Side-chain edits in a minibinder against an HPt domain protein

The target is an HPt domain-containing protein from Bacteroidota.

Target sequence: MEHFEGYKLERPSLNYVENLIGARDLDFEQKFISLLKSEFSWDLGKYLYHIKLGEPRAAAEIVHKLKYKISILGMEKTFLFAEEHKERLHSGDTIFDGDFKEVLKKINVFLEFV

Starting binder sequence: MSEEEREREILRKFEEKLRELAKDPELREAARLLLKAADPEAAAFLIVLEAAEKRPPEEAKRIVNNFARKVGGQ

Backbone model:
Amino acid sequence: MEHFEGYKLERPSLNYVENLIGARDLDFEQKFISLLKSEFSWDLGKYLYHIKLGEPRAAAEIVHKLKYKISILGMEKTFLFAEEHKERLHSGDTIFDGDFKEVLKKINVFLEFV
Amino acid sequence: MSEEEREREILRKFEEKLRELAKDPELREAARLLLKAADPEAAAFLIVLEAAEKRPPEEAKRIVNNFARKVGGQ
């Protein structure tokens, strides 16, 4: 089903947000994107904090919050990777931290310019 | 109002809306999925639910169900 490496080619997109209400609703889009940007920035910081302190189970809770943002950005394969990373973090395994940080970098760059 | 007070109010509103959704059999699964995906800082989820409420009832149900599946379990 999911290929473990295929998520690396996925790019974030606003297509889902732009079509969520059906007709174009620019007021909704601006508010939602603004919240998405601020929530992502906050969650990114908390993820990095918990990883730095060696708190993988707390980091897993942050990954849980990040998953819906990944989904909203249309990154379906990345969502599955994030799920696996979250499960590993719950068991204390940080093997995928480096790869997950690359995902977060990609999203951060995208959101900075939207 | 402090940042913490605003976030608590957002969470309270979100939980209240989930309870209202659960009363409708057509939205009960959506409420479950949104709760499962829930984030204590759920301002984005609340914004979607509030935007949906402005639409005709059948359209609002479609939006809520679509969003819930997207964020909660696909």
């Amino acid at each position: 089903m999911e290929h473990f490496e295929g998520y690396k080619l996925e790019r974030p997109s606003l297509n889902y947000v732009e079509n969520l209400i059906g007709a174009r609703d620019l007021d909704f889009e601006q508010k939602f994107i603004s919240l998405l940007k601020s929530e992502f920035s906050w969650d990114l910081g908390k993820y990095l904090y918990h990883i730095k302190l060696g708190e993988p189970r707390a980091a897993a809770e942050i990954v849980h919050k990040l998953k819906y943002k990944i989904s909203i950005l249309g990154m379906e394969k990345t969502f599955l990777f994030a799920e696996e990373h979250k499960e590993r973090l719950h068991s204390g395994d940080t093997i995928f931290d480096g790869d997950f940080k690359e995902v977060l970098k990609k999203i951060n760059v995208f959101l900075e310019f939207v | 109002m402090s940042e913490e007070e605003r976030e608590r109010e957002i969470l309270r509103k979100f939980e209240e809306k989930l309870r209202e959704l659960a009363k409708d059999p057509e939205l009960r699964e959506a409420a479950r999925l949104l709760l499962k995906a829930a984030d204590p800082e759920a301002a984005a989820f609340l914004i979607v639910l509030e935007a949906a409420e402005k639409r005709p009832p059948e359209e609002a149900k479609r939006i809520v169900n679509n969003f819930a599946r997207k964020v909660g379990g696909q």

All structures and binding effects here are predicted by computation, not measured in a laboratory.

Is the A44L mutant predicted to bind worse than the starting design? No, it does better and becomes the current lead. Ala44, on the binder's third helix, touches only the target's Phe32. Leucine keeps that contact and also reaches Leu35, Leu36 and Glu39, probably filling a largely hydrophobic patch that a methyl group leaves open. The binder's Lys70 also gains a salt bridge to the target's Glu76.

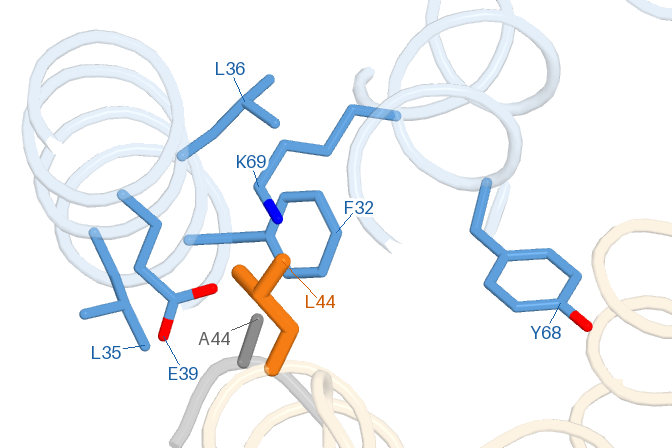
A44L, with the old side chain in gray, the new one in orange, and target residues including Phe32, Leu35, Leu36 and Glu39 in blue. These views use one predicted model apiece and draw its polar contacts as dashes; the discussion ignores those that don't recur across predictions.

Would A51F+N66F be a stronger or a weaker candidate for binding? Weaker, the prediction suggests. On the third helix, Phe51 meets the same target residues as alanine, Ile21 and Phe28. On the fourth, Phe66 lies against the target's Tyr16 and Leu20. Meanwhile the binder's Ile47 and Val48 both lose the target's Phe28, so the added bulk may hold the surfaces apart, though neither ring can be blamed alone.

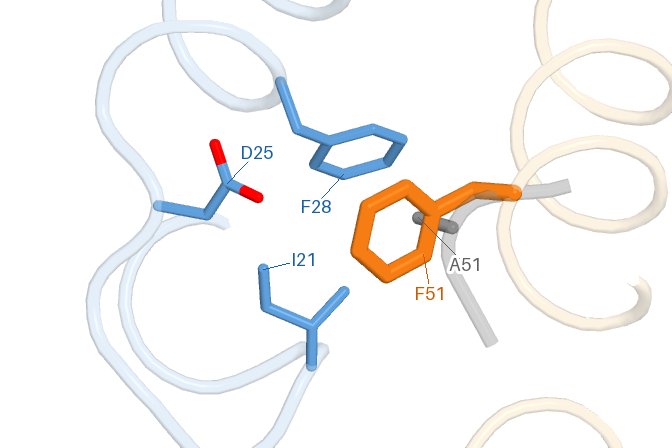
A51F beside the target's Ile21, Asp25 and Phe28.

Does E41R+V48E impair predicted binding? Yes, severely. The mutant cannot be placed reliably on the target, so there are no new contacts to read. In the current lead, Val48 nestles among the target's Leu20, Phe28 and Phe32, where burying a carboxylate should be costly. That is a plausible cause, but the charge reversal at binder loop position 41 may contribute.

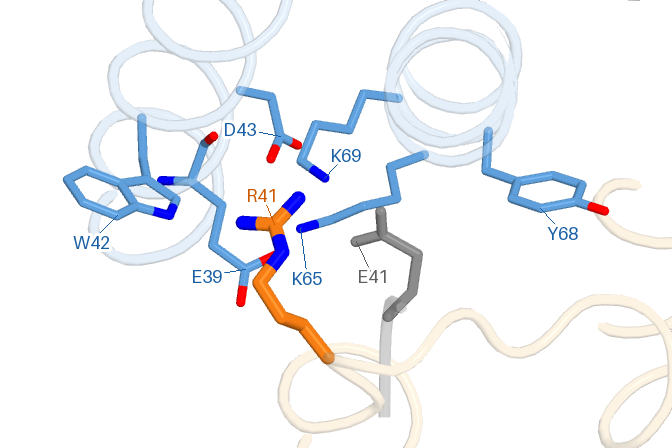
E41R, overlaid on the current lead's pose, near the target's Glu39, Asp43, Lys65 and Lys69.

Is the E41P mutant expected to bind worse than the current lead? No, it is better, and the edit is kept. Glu41 forms a salt bridge with the target's Lys69 but sits close to the like charges of Glu39 and Asp43. Proline rests on the target's Tyr68 instead, and may help by removing that repulsion and stiffening the loop. New salt bridges join the binder's Asp39 and Glu50 to the target's Lys65 and Lys31, respectively.

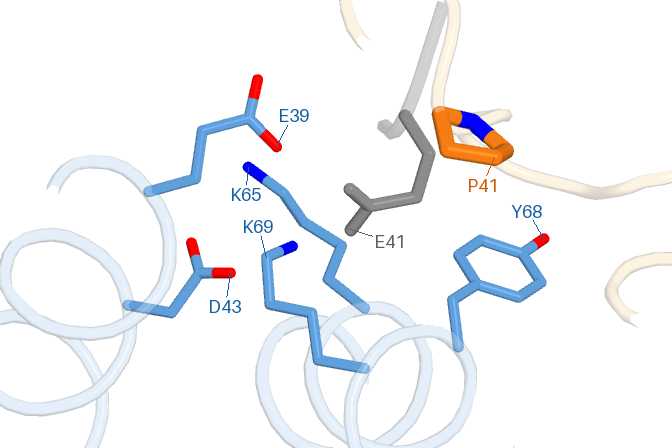
E41P among the target's Glu39, Asp43, Lys65, Tyr68 and Lys69.

Would K54H+F67L make a stronger or a weaker binder? Far weaker, by prediction. On the third helix, Lys54 pairs with the target's Asp25, while histidine finds no lasting partner. On the fourth, Phe67 meets the target's Phe32, while leucine only grazes Tyr16. A salt bridge and an aromatic contact disappear together, and either loss could matter.

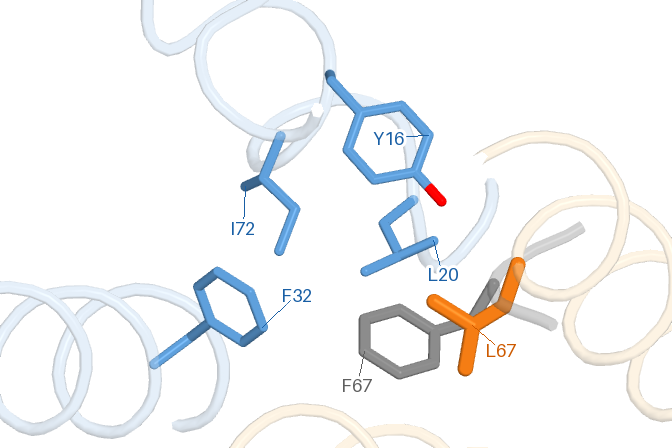
F67L with the target's Tyr16, Leu20, Phe32 and Ile72.

Does I47T impair binding? No, predicted binding is about the same, and the current lead stays. Ile47, on the third helix, touches the target's Phe28, Lys31, Phe32 and Leu35. Threonine, smaller and more polar but similarly branched, retains all except Leu35, which suggests that this contact is dispensable.

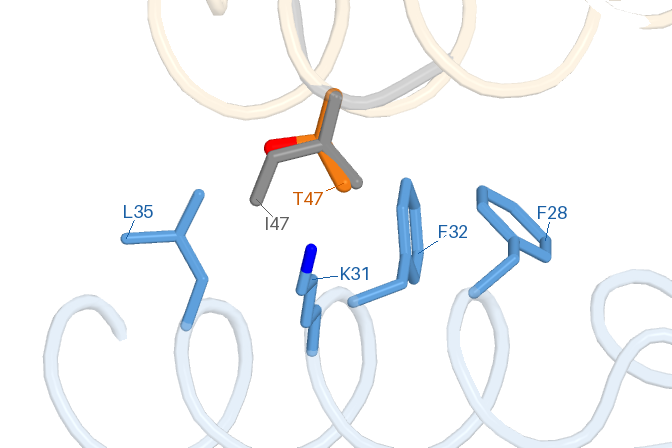
I47T against the target's Phe28, Lys31, Phe32 and Leu35.

Is the K70R mutant worse at binding? No, it is predicted to be comparable, and lysine stays. On the binder's fourth helix, both residues lean on the target's Tyr16 and make backbone-mediated hydrogen bonds with Ser71. One long, positive side chain seems to stand in for the other.

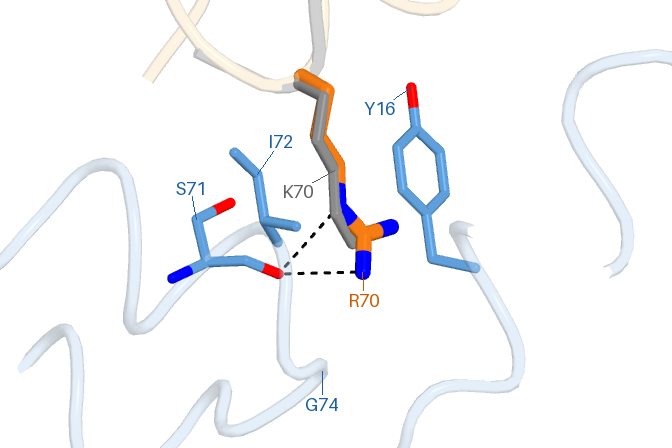
K70R near the target's Tyr16, Ser71 and Ile72.

Would D39Y+P41W be a stronger or a weaker candidate? Weaker, as modelled. Both edits fall in the loop before the binder's third helix. Tyr39 gives up aspartate's salt bridge to the target's Lys65 and settles on nothing else, while Trp41 touches the target's Tyr68 just as proline does. The lost charge pair, a looser loop or both could be responsible.

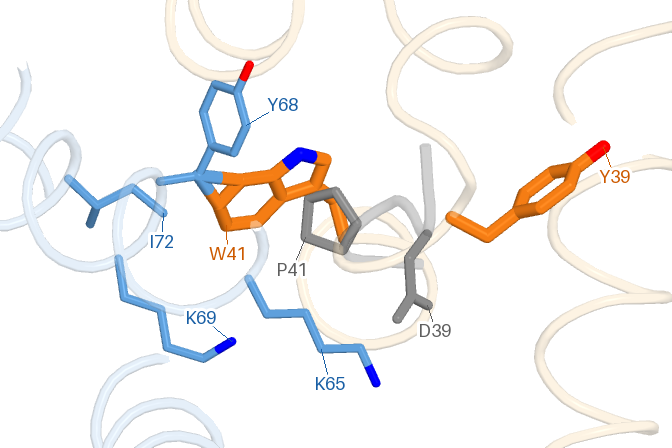
D39Y+P41W with the target's Lys65, Tyr68, Lys69 and Ile72.

Does R19K+P41G impair binding? Yes, predicted binding suffers. Position 19, on the binder's first helix, has no stable target contact with either residue, so suspicion falls on the loop. Gly41 loses proline's hold on the target's Tyr68 and merely brushes Glu39, and the salt bridges from the binder's Asp39 and Glu50 vanish. Glycine's flexibility is a likely cause, though it is not tested alone.

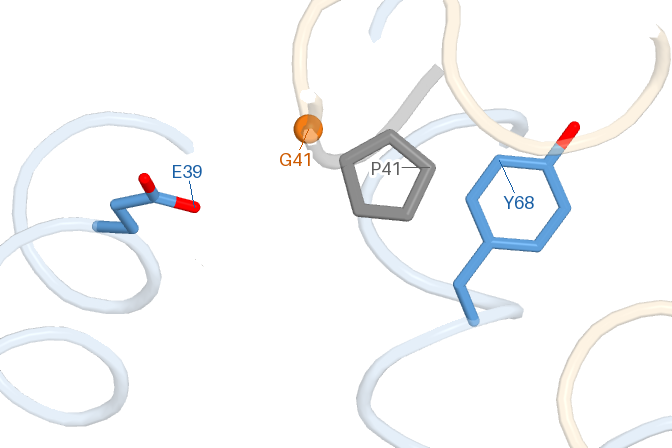
P41G beside the target's Glu39 and Tyr68.

Is P41N+K70Y predicted to bind worse than the current lead? Yes, worse. Asn41 trades proline's contact with the target's Tyr68 for a hydrogen bond to Lys69, and the binder's Asp39 and Glu50 again lose their salt bridges. Tyr70 preserves lysine's contacts and adds the target's Ile72. This points toward the loss of proline without proving it.

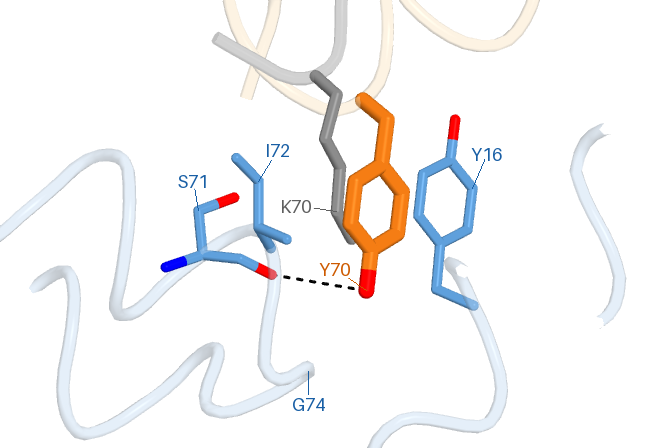
K70Y near the target's Tyr16, Ser71 and Ile72.

Would I47V be a stronger or a weaker candidate? Stronger, the prediction says, and it becomes the current lead. Valine keeps the target's Phe28, Lys31 and Phe32 but releases Leu35, which the binder's Ala43 picks up. Threonine makes the same contacts without the benefit, so contacts alone do not explain the gain. A compact, fully nonpolar side chain may better suit the neighboring aromatic rings.

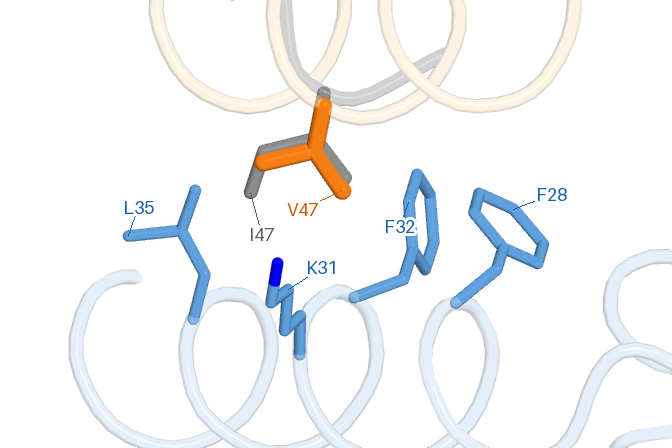
I47V against the target's Phe28, Lys31, Phe32 and Leu35.

Does I63T+Q74M impair binding? No, it improves predicted binding, and both edits are carried forward. On the fourth helix, Ile63 touches the target's Leu20 and Ile21, whereas threonine stays on Leu20 and hydrogen-bonds to its backbone. At the binder's tail, Met74 offers the target's Phe79 a greasier partner than glutamine. Either could drive the gain, which comes despite lost salt bridges from the binder's Asp39 and Lys54.

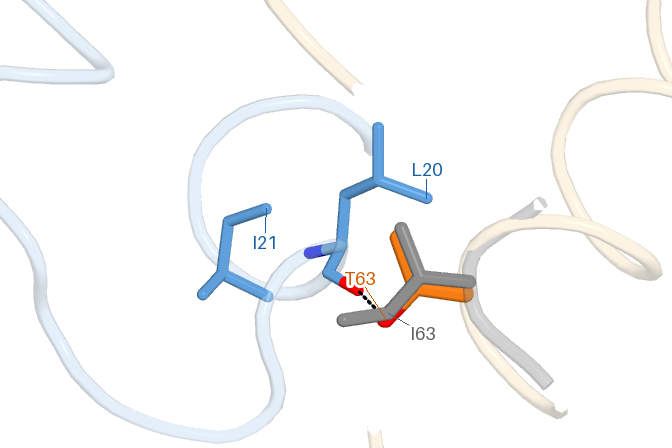
I63T beside the target's Leu20 and Ile21.

Is the V47A mutant worse at binding than the current lead? No, their predictions are comparable, and valine stays. Alanine only skims the target's Phe28, Lys31, Phe32 and Leu35, where valine sits firmly against the first three. Close packing at this binder position appears to be optional.

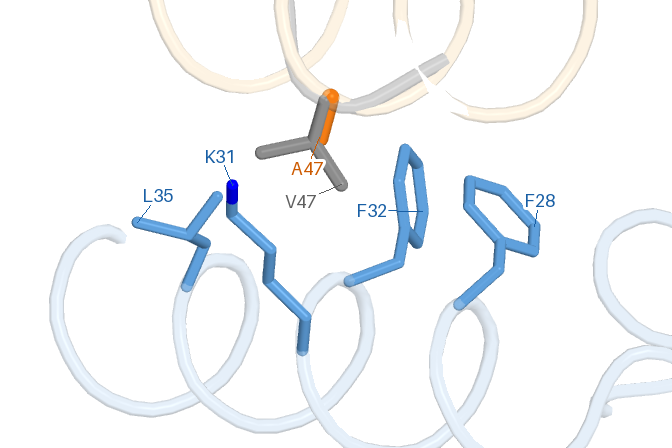
V47A with the target's Phe28, Lys31, Phe32 and Leu35.

Would K70M be a stronger or a weaker candidate? Neither; it is modelled as about equivalent and is not kept. Methionine drops lysine's contact with the target's Tyr16 and the hydrogen bonds with Ser71, lying against Ser71 and Ile72 instead. The binder does not seem to need a positive charge here.

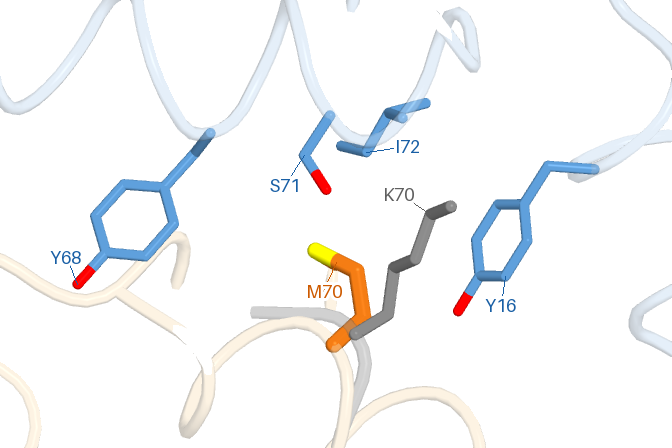
K70M near the target's Tyr16, Tyr68, Ser71 and Ile72.

Does V47E impair predicted binding? Yes, it does. Glutamate still touches the target's Phe28 and Lys31 and swaps Phe32 for Leu35, but forms no salt bridge with Lys31. The binder's Asn66 also loses its grip on the target's Tyr16 and Leu20. A site that accepts threonine's hydroxyl apparently finds a full negative charge too costly.

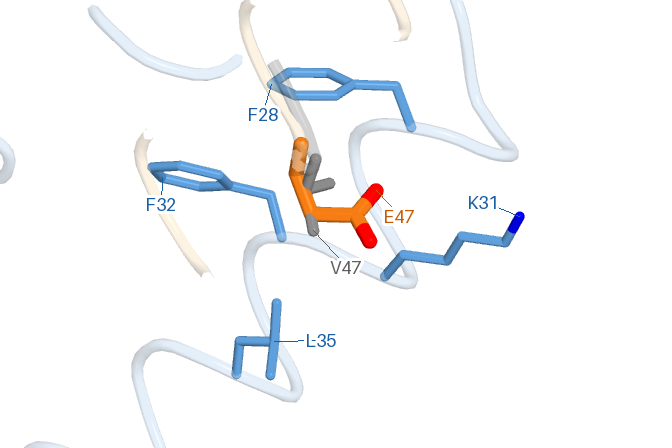
V47E against the target's Phe28, Lys31, Phe32 and Leu35.

Is the L44A mutant expected to bind worse than the current lead? Yes, worse. Back at alanine, this position touches the target's Phe32 and Tyr68 but no longer Leu35, Leu36 or Glu39. The binder's Ala38 also loses its backbone hydrogen bonds to the target's His64 and Tyr68. Returning salt bridges do not make up the difference, which supports the value of leucine's hydrophobic reach.

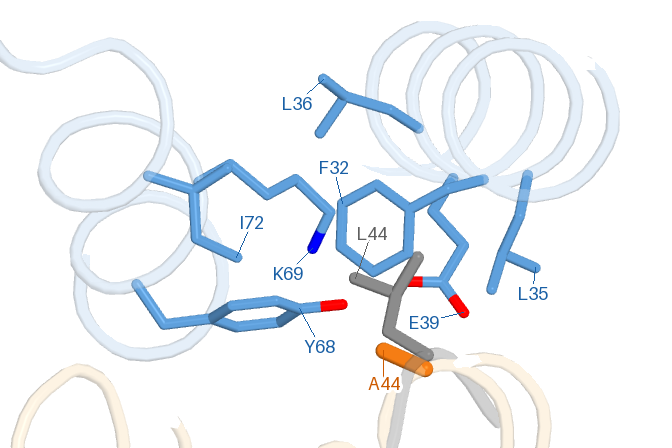
L44A among the target's Phe32, Leu35, Leu36, Glu39 and Tyr68.

Would V48W make a stronger or a weaker binder? Much weaker, according to the prediction. Tryptophan meets the same target residues as valine: Leu20, Phe28 and Phe32. However, the binder's Thr63 loses its hydrogen bond to the target's Leu20, and the binder's Phe67 parts from the target's Phe32. The large ring probably overfills the site and disturbs the neighboring helix.

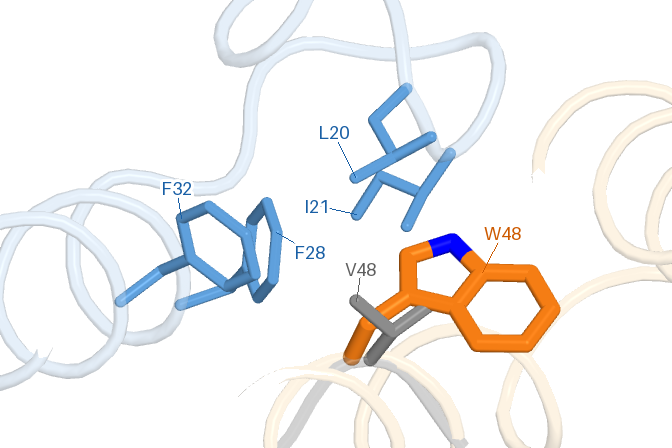
V48W with the target's Leu20, Ile21, Phe28 and Phe32.

Does P40F+F67I impair binding? Yes, predicted binding falls sharply. In the loop, Phe40 presses on the target's Tyr68, which proline only grazes, but the binder's Ala38 loses its backbone hydrogen bonds. Ile67 touches the target's Tyr16 and Leu20 without phenylalanine's reach to Phe32 and Ile72. Both mutants that replace Phe67 fare very badly, hinting that its ring matters, although each carries a second edit.

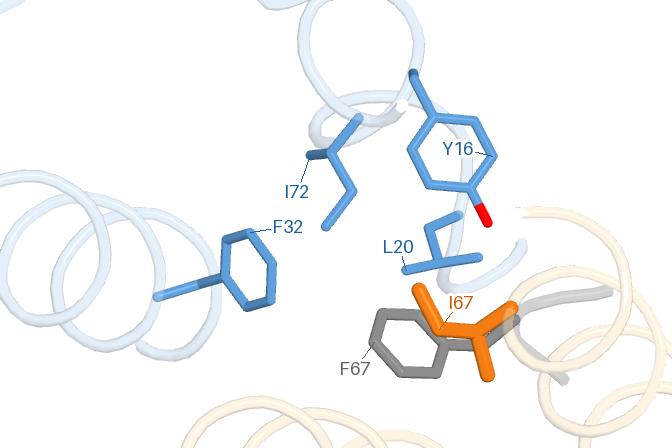
F67I with the target's Tyr16, Leu20, Phe32 and Ile72.

Is the N66L mutant worse at binding? No, it is predicted to be comparable, and the current lead stands. Asn66 hydrogen-bonds to the target's Tyr16 and touches both it and Leu20. Leucine keeps the Leu20 contact and bonds to Tyr16 through its backbone, so the side-chain amide looks replaceable.

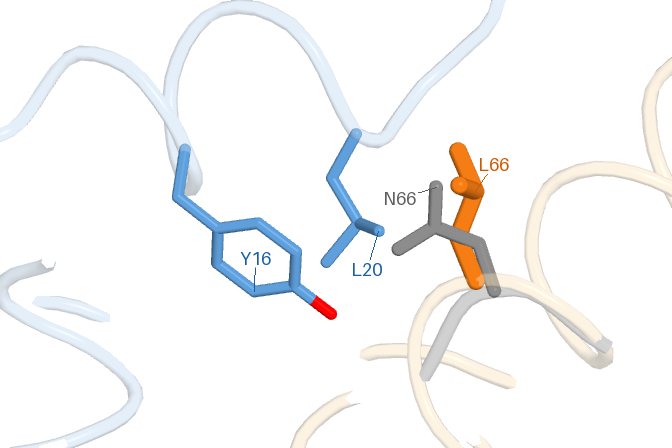
N66L beside the target's Tyr16 and Leu20.

The best design in the series carries A44L+E41P+I47V+I63T+Q74M. It is predicted to bind far better than the start, with a confidently modelled interface.

Final binder sequence: MSEEEREREILRKFEEKLRELAKDPELREAARLLLKAADPPAALFLVVLEAAEKRPPEEAKRTVNNFARKVGGM

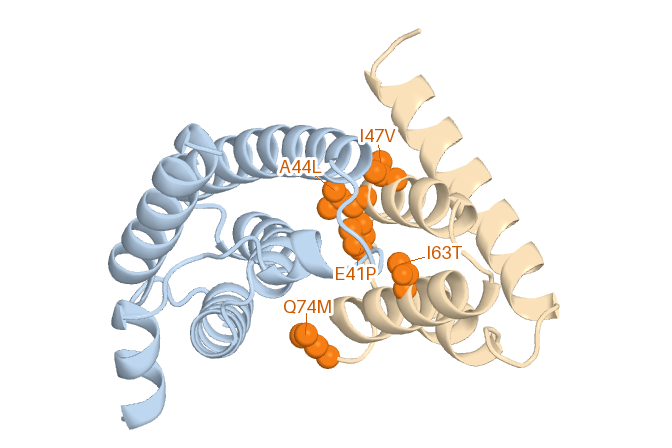
The final complex, with the target in pale blue, the binder in pale orange and side chains that differ from the start as orange spheres.

The predictions favor a binder that covers the target's hydrophobic face, around Leu20, Phe28, Phe32 and Leu35, with nonpolar side chains of well-matched size. On the binder's third helix, that means leucine at 44, a compact valine at 48 and a small nonpolar residue at 47. In the preceding loop, they favor proline at 41 against the target's Tyr68. Further along the binder, Phe67 appears worth keeping and Thr63 and Met74 help as a pair, while positions 66 and 70 accept either polar or nonpolar residues.

The predictions argue against shrinking binder position 44, placing a negative charge at 47 or crowding 48. With less certainty, because the edits come in pairs, they also disfavor a charge at 48, aromatic rings at 51 and 66 together, aliphatic replacements for Phe67 and giving up Pro41.